# Designing a minibinder for a pentapeptide repeat protein

How can a small helical protein cover an exposed hydrophobic surface while accommodating the polar groups around it? That is the problem posed by this site on a pentapeptide repeat-containing protein from Bacillales, where a helix bearing methionine and phenylalanine side chains lies among charged residues and backbone hydrogen-bonding groups.

Target sequence: MGAGQFVSQITFKGQNWRDHPKLGTIMFQVFPVMEQIHEMIAYTVEALSYDLPHALTDKLSSQLKKLRDITKCEAEYLLSLDLVKLRAPLNELLTKISASVRANYIEKLPTPKSYEEYDHGGSDWIGKQLSGKDLRAFHFRGAYLIAADLRHADLRAVDFIGADLRDADLSGANLMTSMFLTQMQINSAKGNVKTILPFYIQRPLHWSH

Starting 78-residue binder: MTDKEFAKEVMQELIDFLDNNTELTEDEDKKRFKEIVKEYAKKYKDLFDDMSDEEAKQLLSGVLTYGFGFITFYHAMN

Folding the sequences together gives this model.
Amino acid sequence: MGAGQFVSQITFKGQNWRDHPKLGTIMFQVFPVMEQIHEMIAYTVEALSYDLPHALTDKLSSQLKKLRDITKCEAEYLLSLDLVKLRAPLNELLTKISASVRANYIEKLPTPKSYEEYDHGGSDWIGKQLSGKDLRAFHFRGAYLIAADLRHADLRAVDFIGADLRDADLSGANLMTSMFLTQMQINSAKGNVKTILPFYIQRPLHWSH
Amino acid sequence: MTDKEFAKEVMQELIDFLDNNTELTEDEDKKRFKEIVKEYAKKYKDLFDDMSDEEAKQLLSGVLTYGFGFITFYHAMN
């Protein structure tokens, strides 16, 4: 029972099958919208797993309820969504939460870098040579890490939301406790059996050795 | 042909199959989709001849993953 099932039932219940668009075509149009909503839900659920002020937890819970309610809507509504507008309030919260979680992590480091060395949102790191680097708690929101050499890098507590990891080499890198990392980002990258991934990420099949 | 055009044609074939075969299980649809990907890889062999083995595996894995996700979504909503 979901949005696709409601569309199927409503669209065909009151009208002849021959008079309506094919179900597969409609559902294929809805699928990427639904994927984006579920991505937002996943980010919200991860954010709620952190030790946060009550005010932020309340706002996150409100966003989560809203997003879950949207997944139950009919295809026509889902296809009409302005996803940029829907994302904006969540993005504001996640930015604050990322900063807070990473700051707490940095405070526990024996030799922390200066704070400006951690912030690389939107930066161009295409093809950058970062093998073996300590990048813990770096902020890479929306950063371009295309084809970056991240072999053996320490990427714990890095915020990866919206980062472009296509062809980045993560072989031997440590991504345990990376923040807001998605399966699609990892699938787009290179890696090997020594790459350490968060528990919810499946090792891609095209990664051999 | 480009890898994007390959993916588009494979997904269109899956959509056409699902619309014409509404009584199958999720596993049966996934099995047919694997066959579709294999058939299209043979049809467009020239595309894959210009790729490294790693690039080919990445393209095929990506198409399979996306299509399986869609098939799961299709069955969950029906």
């Amino acid at each position: 029972m979901g949005a696709g099932q409601f569309v199927s039932q409503i669209t065909f219940k009151g009208q002849n099958w021959r008079d309506h668009p094919k179900l597969g075509t409609i559902m294929f149009q809805v699928f990427p919208v639904m994927e984006q909503i579920h991505e937002m839900i996943a980010y919200t659920v991860e954010a709620l797993s952190y030790d946060l002020p009550h005010a932020l937890t309340d706002k996150l819970s409100s966003q989560l309820k809203k997003l879950r309610d949207i997944t139950k809507c009919e295809a026509e509504y889902l296809l009409s969504l302005d996803l940029v507008k829907l994302r904006a309030p969540l993005n504001e919260l996640l930015t604050k939460i990322s900063a807070s979680v990473r700051a707490n992590y940095i405070e526990k480091l024996p030799t922390p870098k200066s704070y400006e060395e951690y912030d690389h949102g939107g930066s161009d790191w295409i093809g950058k040579q970062l093998s073996g680097k300590d990048l813990r708690a770096f902020h890479f929101r929306g950063a371009y890490l295309i084809a970056a050499d991240l072999r053996h890098a320490d990427l714990r507590a890095v915020d990866f939301i919206g980062a472009d990891l296509r062809d980045a080499d993560l072989s031997g890198a440590n991504l345990m406790t990376s923040m807001f990392l998605t399966q699609m980002q990892i699938n787009s990258a290179k890696g090997n059996v020594k790459t350490i991934l968060p528990f919810y990420i499946q090792r891609p099949l095209h990664w051999s050795h | 042909m480009t890898d994007k055009e390959f993916a588009k044609e494979v997904m269109q074939e899956l959509i056409d199959f699902l619309d014409n075969n509404t009584e199958l299980t999720e596993d049966e649809d996934k099995k047919r989709f694997k066959e579709i990907v294999k058939e299209y890889a043979k049809k467009y062999k020239d595309l894959f001849d210009d790729m490294s083995d790693e690039e080919a595996k990445q393209l095929l894995s990506g198409v399979l993953t996306y299509g399986f996700g869609f098939i799961t979504f299709y069955h969950a909503m029906n």

All structures and binding effects here are computed and would need confirmation by experiment. Each step mutates the parent, meaning the best design up to that point.

Initially, binder helix 4 lays Y66, F70, F73, Y74 and M77 along the target's hydrophobic stretch from L23 to M34. Helix 1 meets target F28 through M11 and I15, while binder E54 and Q58 reach a separate patch around target S188, K190 and H206.

## The hydrophobic face of helix 4

Step 1, F70M/A76E, is predicted to weaken binding greatly. In the parent, binder F70 rests against target M27, F28 and F31, whereas A76 makes no lasting contact. The variant cannot be placed reliably on the target. Flexible methionine may be a poor substitute for a flat ring, but the added charge could also be responsible.

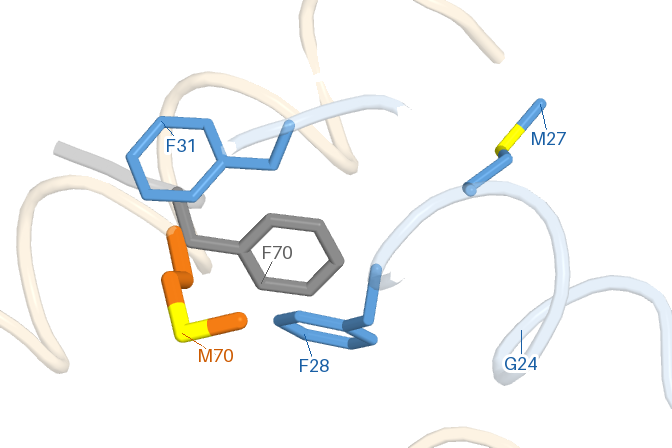
Binder F70M near target M27, F28 and F31, with the old side chain gray, the new one orange and target residues blue. The close-ups each come from a single predicted structure, whose polar contacts are dashed; a bond that most other predictions lack is treated as absent in the text.

Step 2, F70N/Y74F, gives a large predicted loss. Asparagine brings a polar amide to the hydrophobic contact at position 70, while binder Y74, which lies against target L23 and M27, loses its hydroxyl. No dependable binding arrangement emerges, and the two effects cannot be separated.

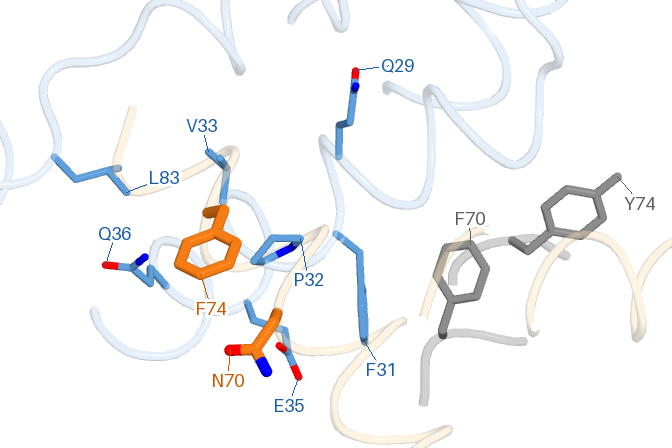
Binder F70N/Y74F overlaid on the parent's pose, with target F31, P32, V33 and E35.

## Position 58 and the polar patch

Step 3, Q58K, is predicted to be neutral. Binder Q58 hydrogen-bonds to the backbone of target S188 and touches H206. Lysine instead forms a salt bridge with target D167, and binder S61 picks up contact with H206. The exchange appears roughly even, so the parent keeps glutamine.

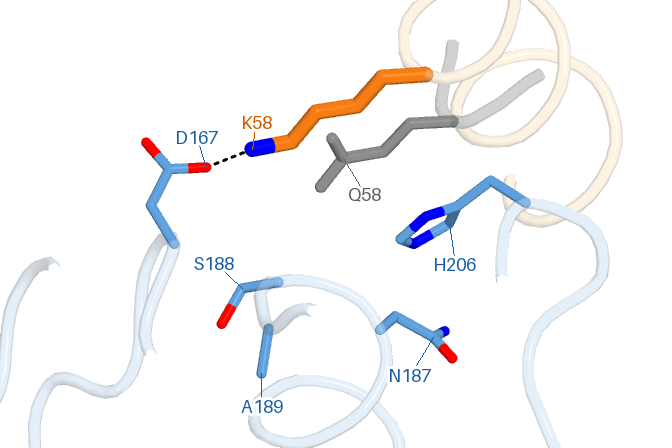
Binder Q58K with target D167, S188 and H206.

## Position 66 and the target's phenylalanines

In step 4, Y66F is predicted to weaken binding. Phenylalanine still meets target F28 and F31, as tyrosine does, but the binder shifts and its D19 loses contact with target K22. The hydroxyl may help set the binder's orientation, although no hydrogen bond from it is evident.

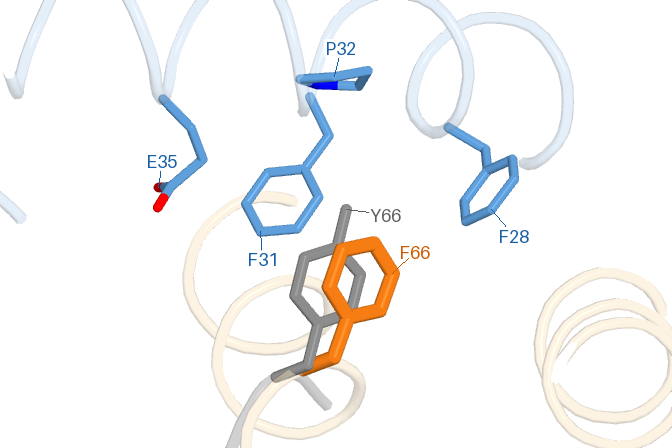
Binder Y66F beside target F28 and F31.

Step 5, E54D/Y66D, is also predicted to be deleterious. The shorter D54 loses the contact that E54 makes with target K190. Binder D66 only grazes target F31, and the pose moves. A small carboxylate is probably a poor cover for aromatic rings, though either mutation could contribute.

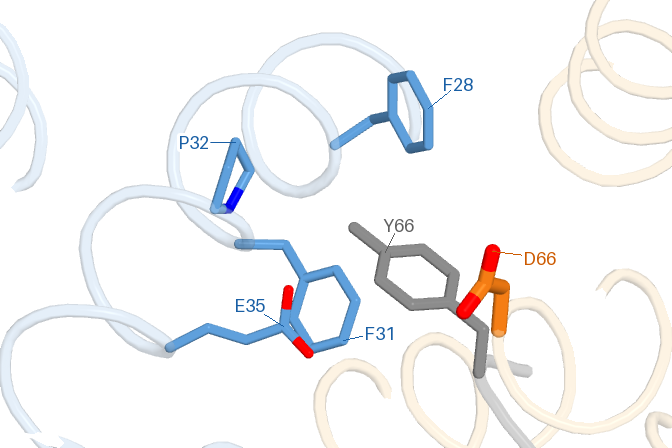
Binder Y66D with target F28, F31, P32 and E35.

## Helix 1 and the hydrophobic face

Step 6, I15V, is predicted to strengthen binding. Isoleucine contacts target G24 and F28, while valine, one carbon smaller, contacts T25 and F28. Binder D19 now also touches target G24 and hydrogen-bonds to T25. Trimming the side chain plausibly lets helix 1 settle into a better fit. V15 joins the parent.

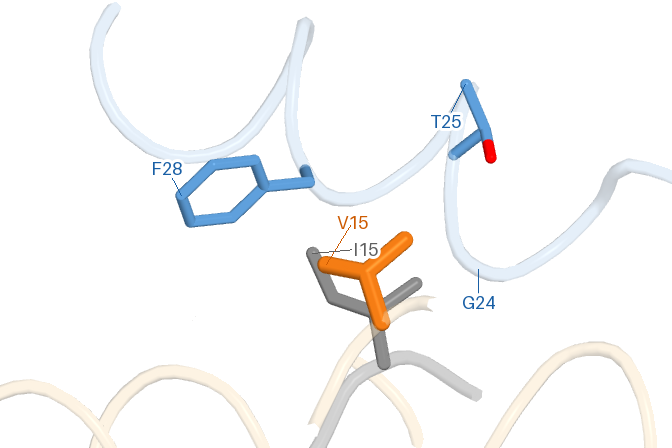
Binder I15V with target G24, T25 and F28.

Step 7, F70Y, produces a large predicted loss. The ring that sits against target M27, F28 and F31 gains only a hydroxyl, yet the model no longer finds a convincing complex. This hydrophobic spot may have neither room nor a partner for that group. With no second mutation involved, the sensitivity belongs to position 70.

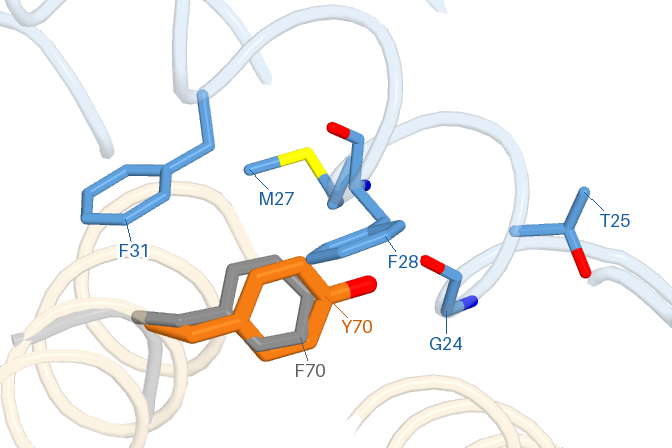
Binder F70Y overlaid on the parent's pose, near target M27, F28 and F31.

For step 8, D19N, predicted binding is essentially unchanged. Both side chains touch target K22 and hydrogen-bond to T25 and to the backbone of L23, G24 and T25, although asparagine loses the packing contact with G24. Hydrogen-bond geometry therefore seems more important here than negative charge. The parent retains D19.

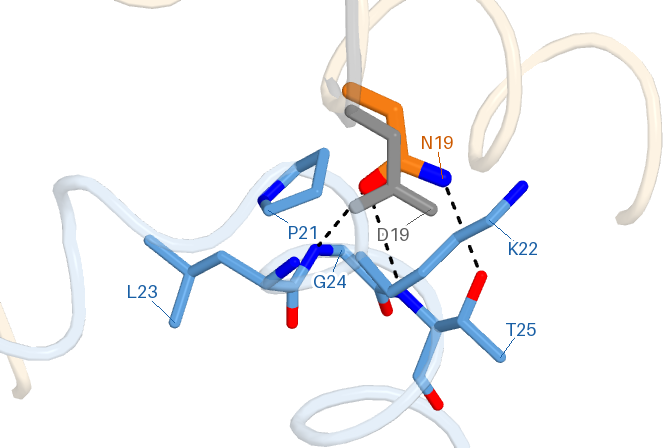
Binder D19N beside target K22, L23, G24 and T25.

Step 9, N20D/T22Q, brings a predicted gain. Binder position 20 has no persistent target contact before or after. In the loop following helix 1, T22 merely brushes target R18, whereas the longer Q22 hydrogen-bonds to the backbone of target H20. That bond is a plausible cause, but this step alone cannot assign credit. Both mutations are carried forward.

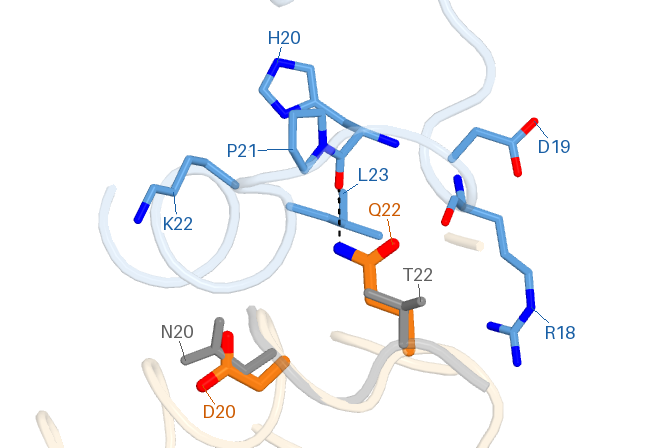
Binder N20D/T22Q with target R18, H20, P21 and K22.

In step 10, F73M is predicted to be deleterious. Methionine reaches the same target residues as phenylalanine: M27, V30, F31 and M34. Elsewhere, binder D19 loses its hydrogen bond to the backbone of target T25. Touching the same neighbors need not mean fitting equally well, and the rigid ring may hold the binder more precisely.

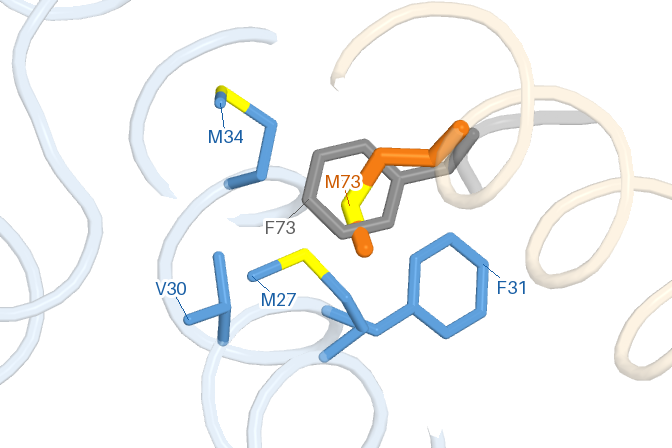
Binder F73M among target M27, V30, F31 and M34.

## Position 57 and target H206

Step 11, K57L, is predicted to be beneficial. Lysine makes only glancing contact with target H206, while leucine nestles against it. Although histidine is polar, its ring offers a flat surface that a branched hydrocarbon can cover, which may explain the gain. L57 enters the parent.

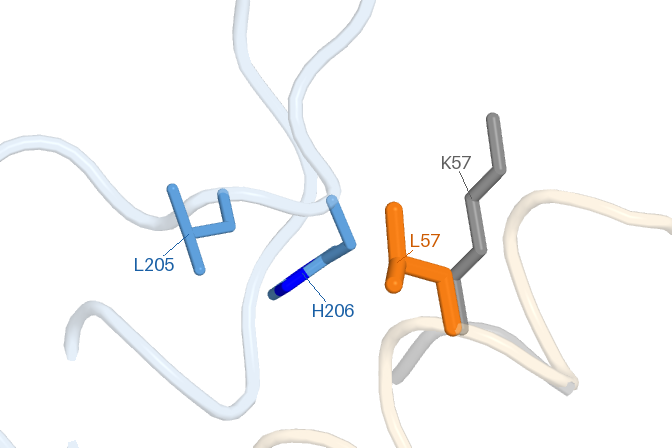
Binder K57L next to target L205 and H206.

## The loop after helix 1

Step 12, Q22I/L47F, is predicted to weaken binding sharply. In the parent, binder Q22 hydrogen-bonds to the backbone of target H20 and P21, which an isoleucine side chain cannot do. L47, in helix 3, has no regular contact with the target. The variant's placement is uncertain, and either mutation might be the cause.

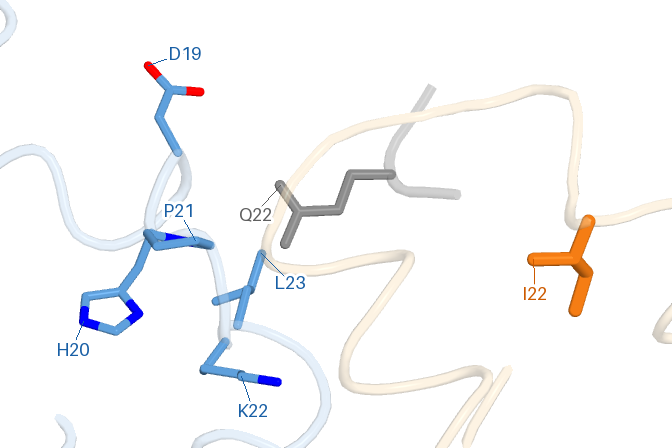
Binder Q22I from the double mutant, overlaid on the parent's pose near target H20 and P21.

Step 13 makes Q22I alone, and the predicted loss is again large. With no trustworthy complex here either, L47F is unnecessary to explain the previous result, and its own effect remains unknown. Removing the amide that reaches target H20 and P21 is a likely cause.

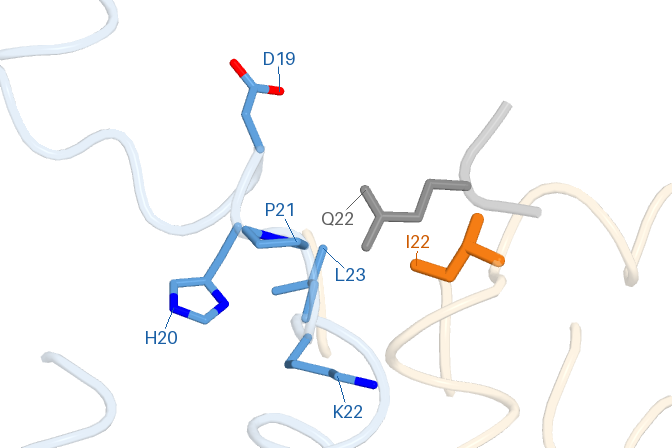
Binder Q22I alone, overlaid on the parent's pose near target H20, P21 and K22.

## Neighboring surfaces on helix 4 and the loop

Step 14, G69A, is predicted to be strongly deleterious. Binder G69 only skims target F31, yet adding a methyl group leaves no well-defined binding mode. Alanine usually favors helices, so crowding is a more plausible explanation, either against F31 or within the binder. Even a sparse contact can leave little spare room.

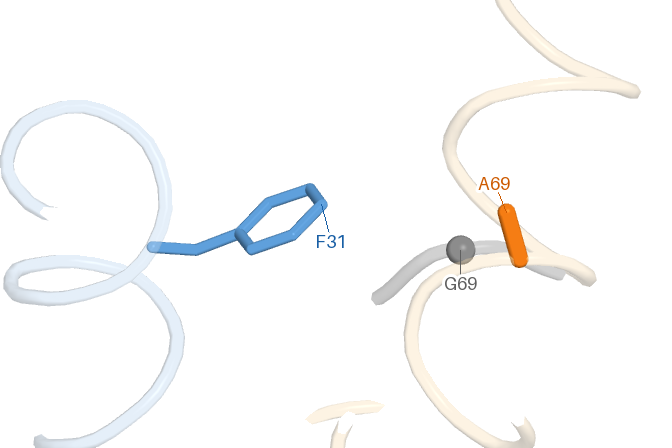
Binder G69A overlaid on the parent's pose beside target F31.

Step 15, Q22T, restores the starting residue and gives a large predicted loss. Threonine is polar but probably too short to replace glutamine's bonds to target H20 and P21, and the variant has no reliable pose. This supports a role for Q22 in step 9. However, earlier parents dock with T22, so its effect seems to depend on the accompanying D20 or L57. The contacts do not explain why.

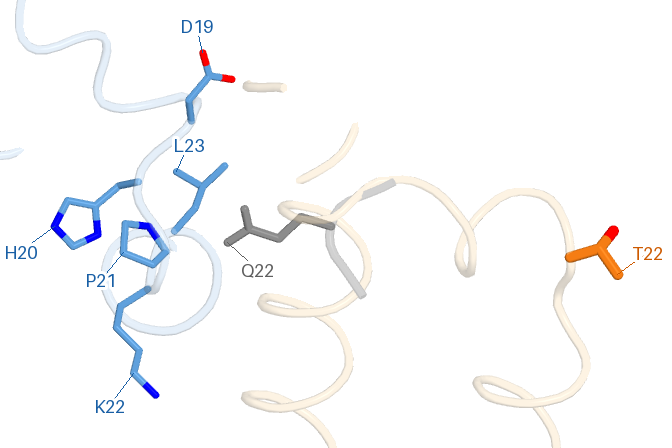
Binder Q22T overlaid on the parent's pose near target H20 and P21.

In step 16, L57F/Q58D is predicted to weaken binding severely. Both parent residues touch target H206, and Q58 now hydrogen-bonds to the backbone of target N187 and S188. The variant's position cannot be established. Phenylalanine may be too bulky, or the short, negative aspartate may lose those bonds and repel target D167. Neither mutation is isolated.

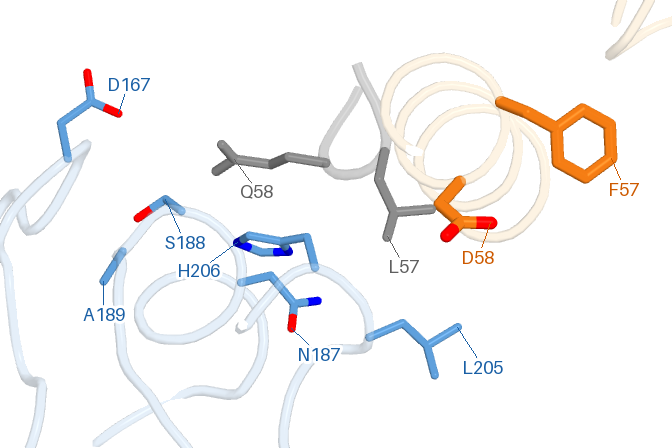
Binder L57F/Q58D overlaid on the parent's pose, with target D167, N187, S188 and H206.

## The assembled interface

The best design is the parent from step 11, carrying I15V/N20D/T22Q/K57L. It has a confidently modelled interface and is predicted to bind far better than the start.

Final sequence: MTDKEFAKEVMQELVDFLDDNQELTEDEDKKRFKEIVKEYAKKYKDLFDDMSDEEALQLLSGVLTYGFGFITFYHAMN

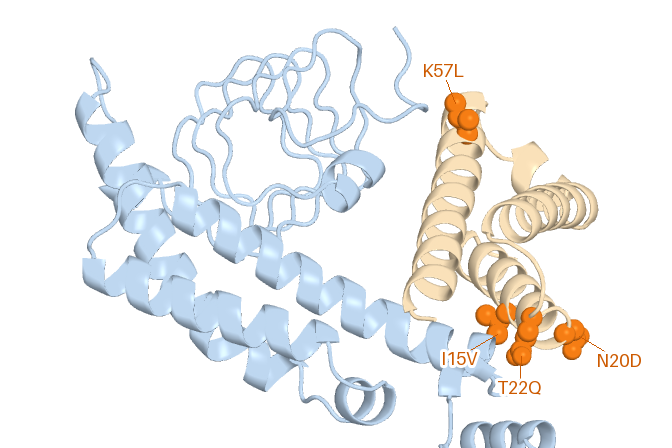
The final complex, with the target pale blue, the binder pale orange and side chains that differ from the start as orange spheres.

The predictions favor an aromatic face on binder helix 4 over target M27, F28, V30, F31 and M34: tyrosine at 66, phenylalanine at 70 and 73, and glycine at 69. Binder M11, Y74 and M77 extend the hydrophobic contact, though their individual contributions are untested.

Around this core, they favor compact valine at binder position 15, aspartate or asparagine at 19 to engage the backbone of target L23 to T25, and glutamine at 22 to reach target H20 and P21. At the other patch, binder L57 suits target H206, while position 58 accepts long, polar glutamine or, in the starting background, lysine.

The changes to avoid, according to these predictions, are adding a hydroxyl at binder position 70 or removing the one at 66, enlarging 69, replacing the ring at 73 with methionine, and putting a short, branched side chain at 22.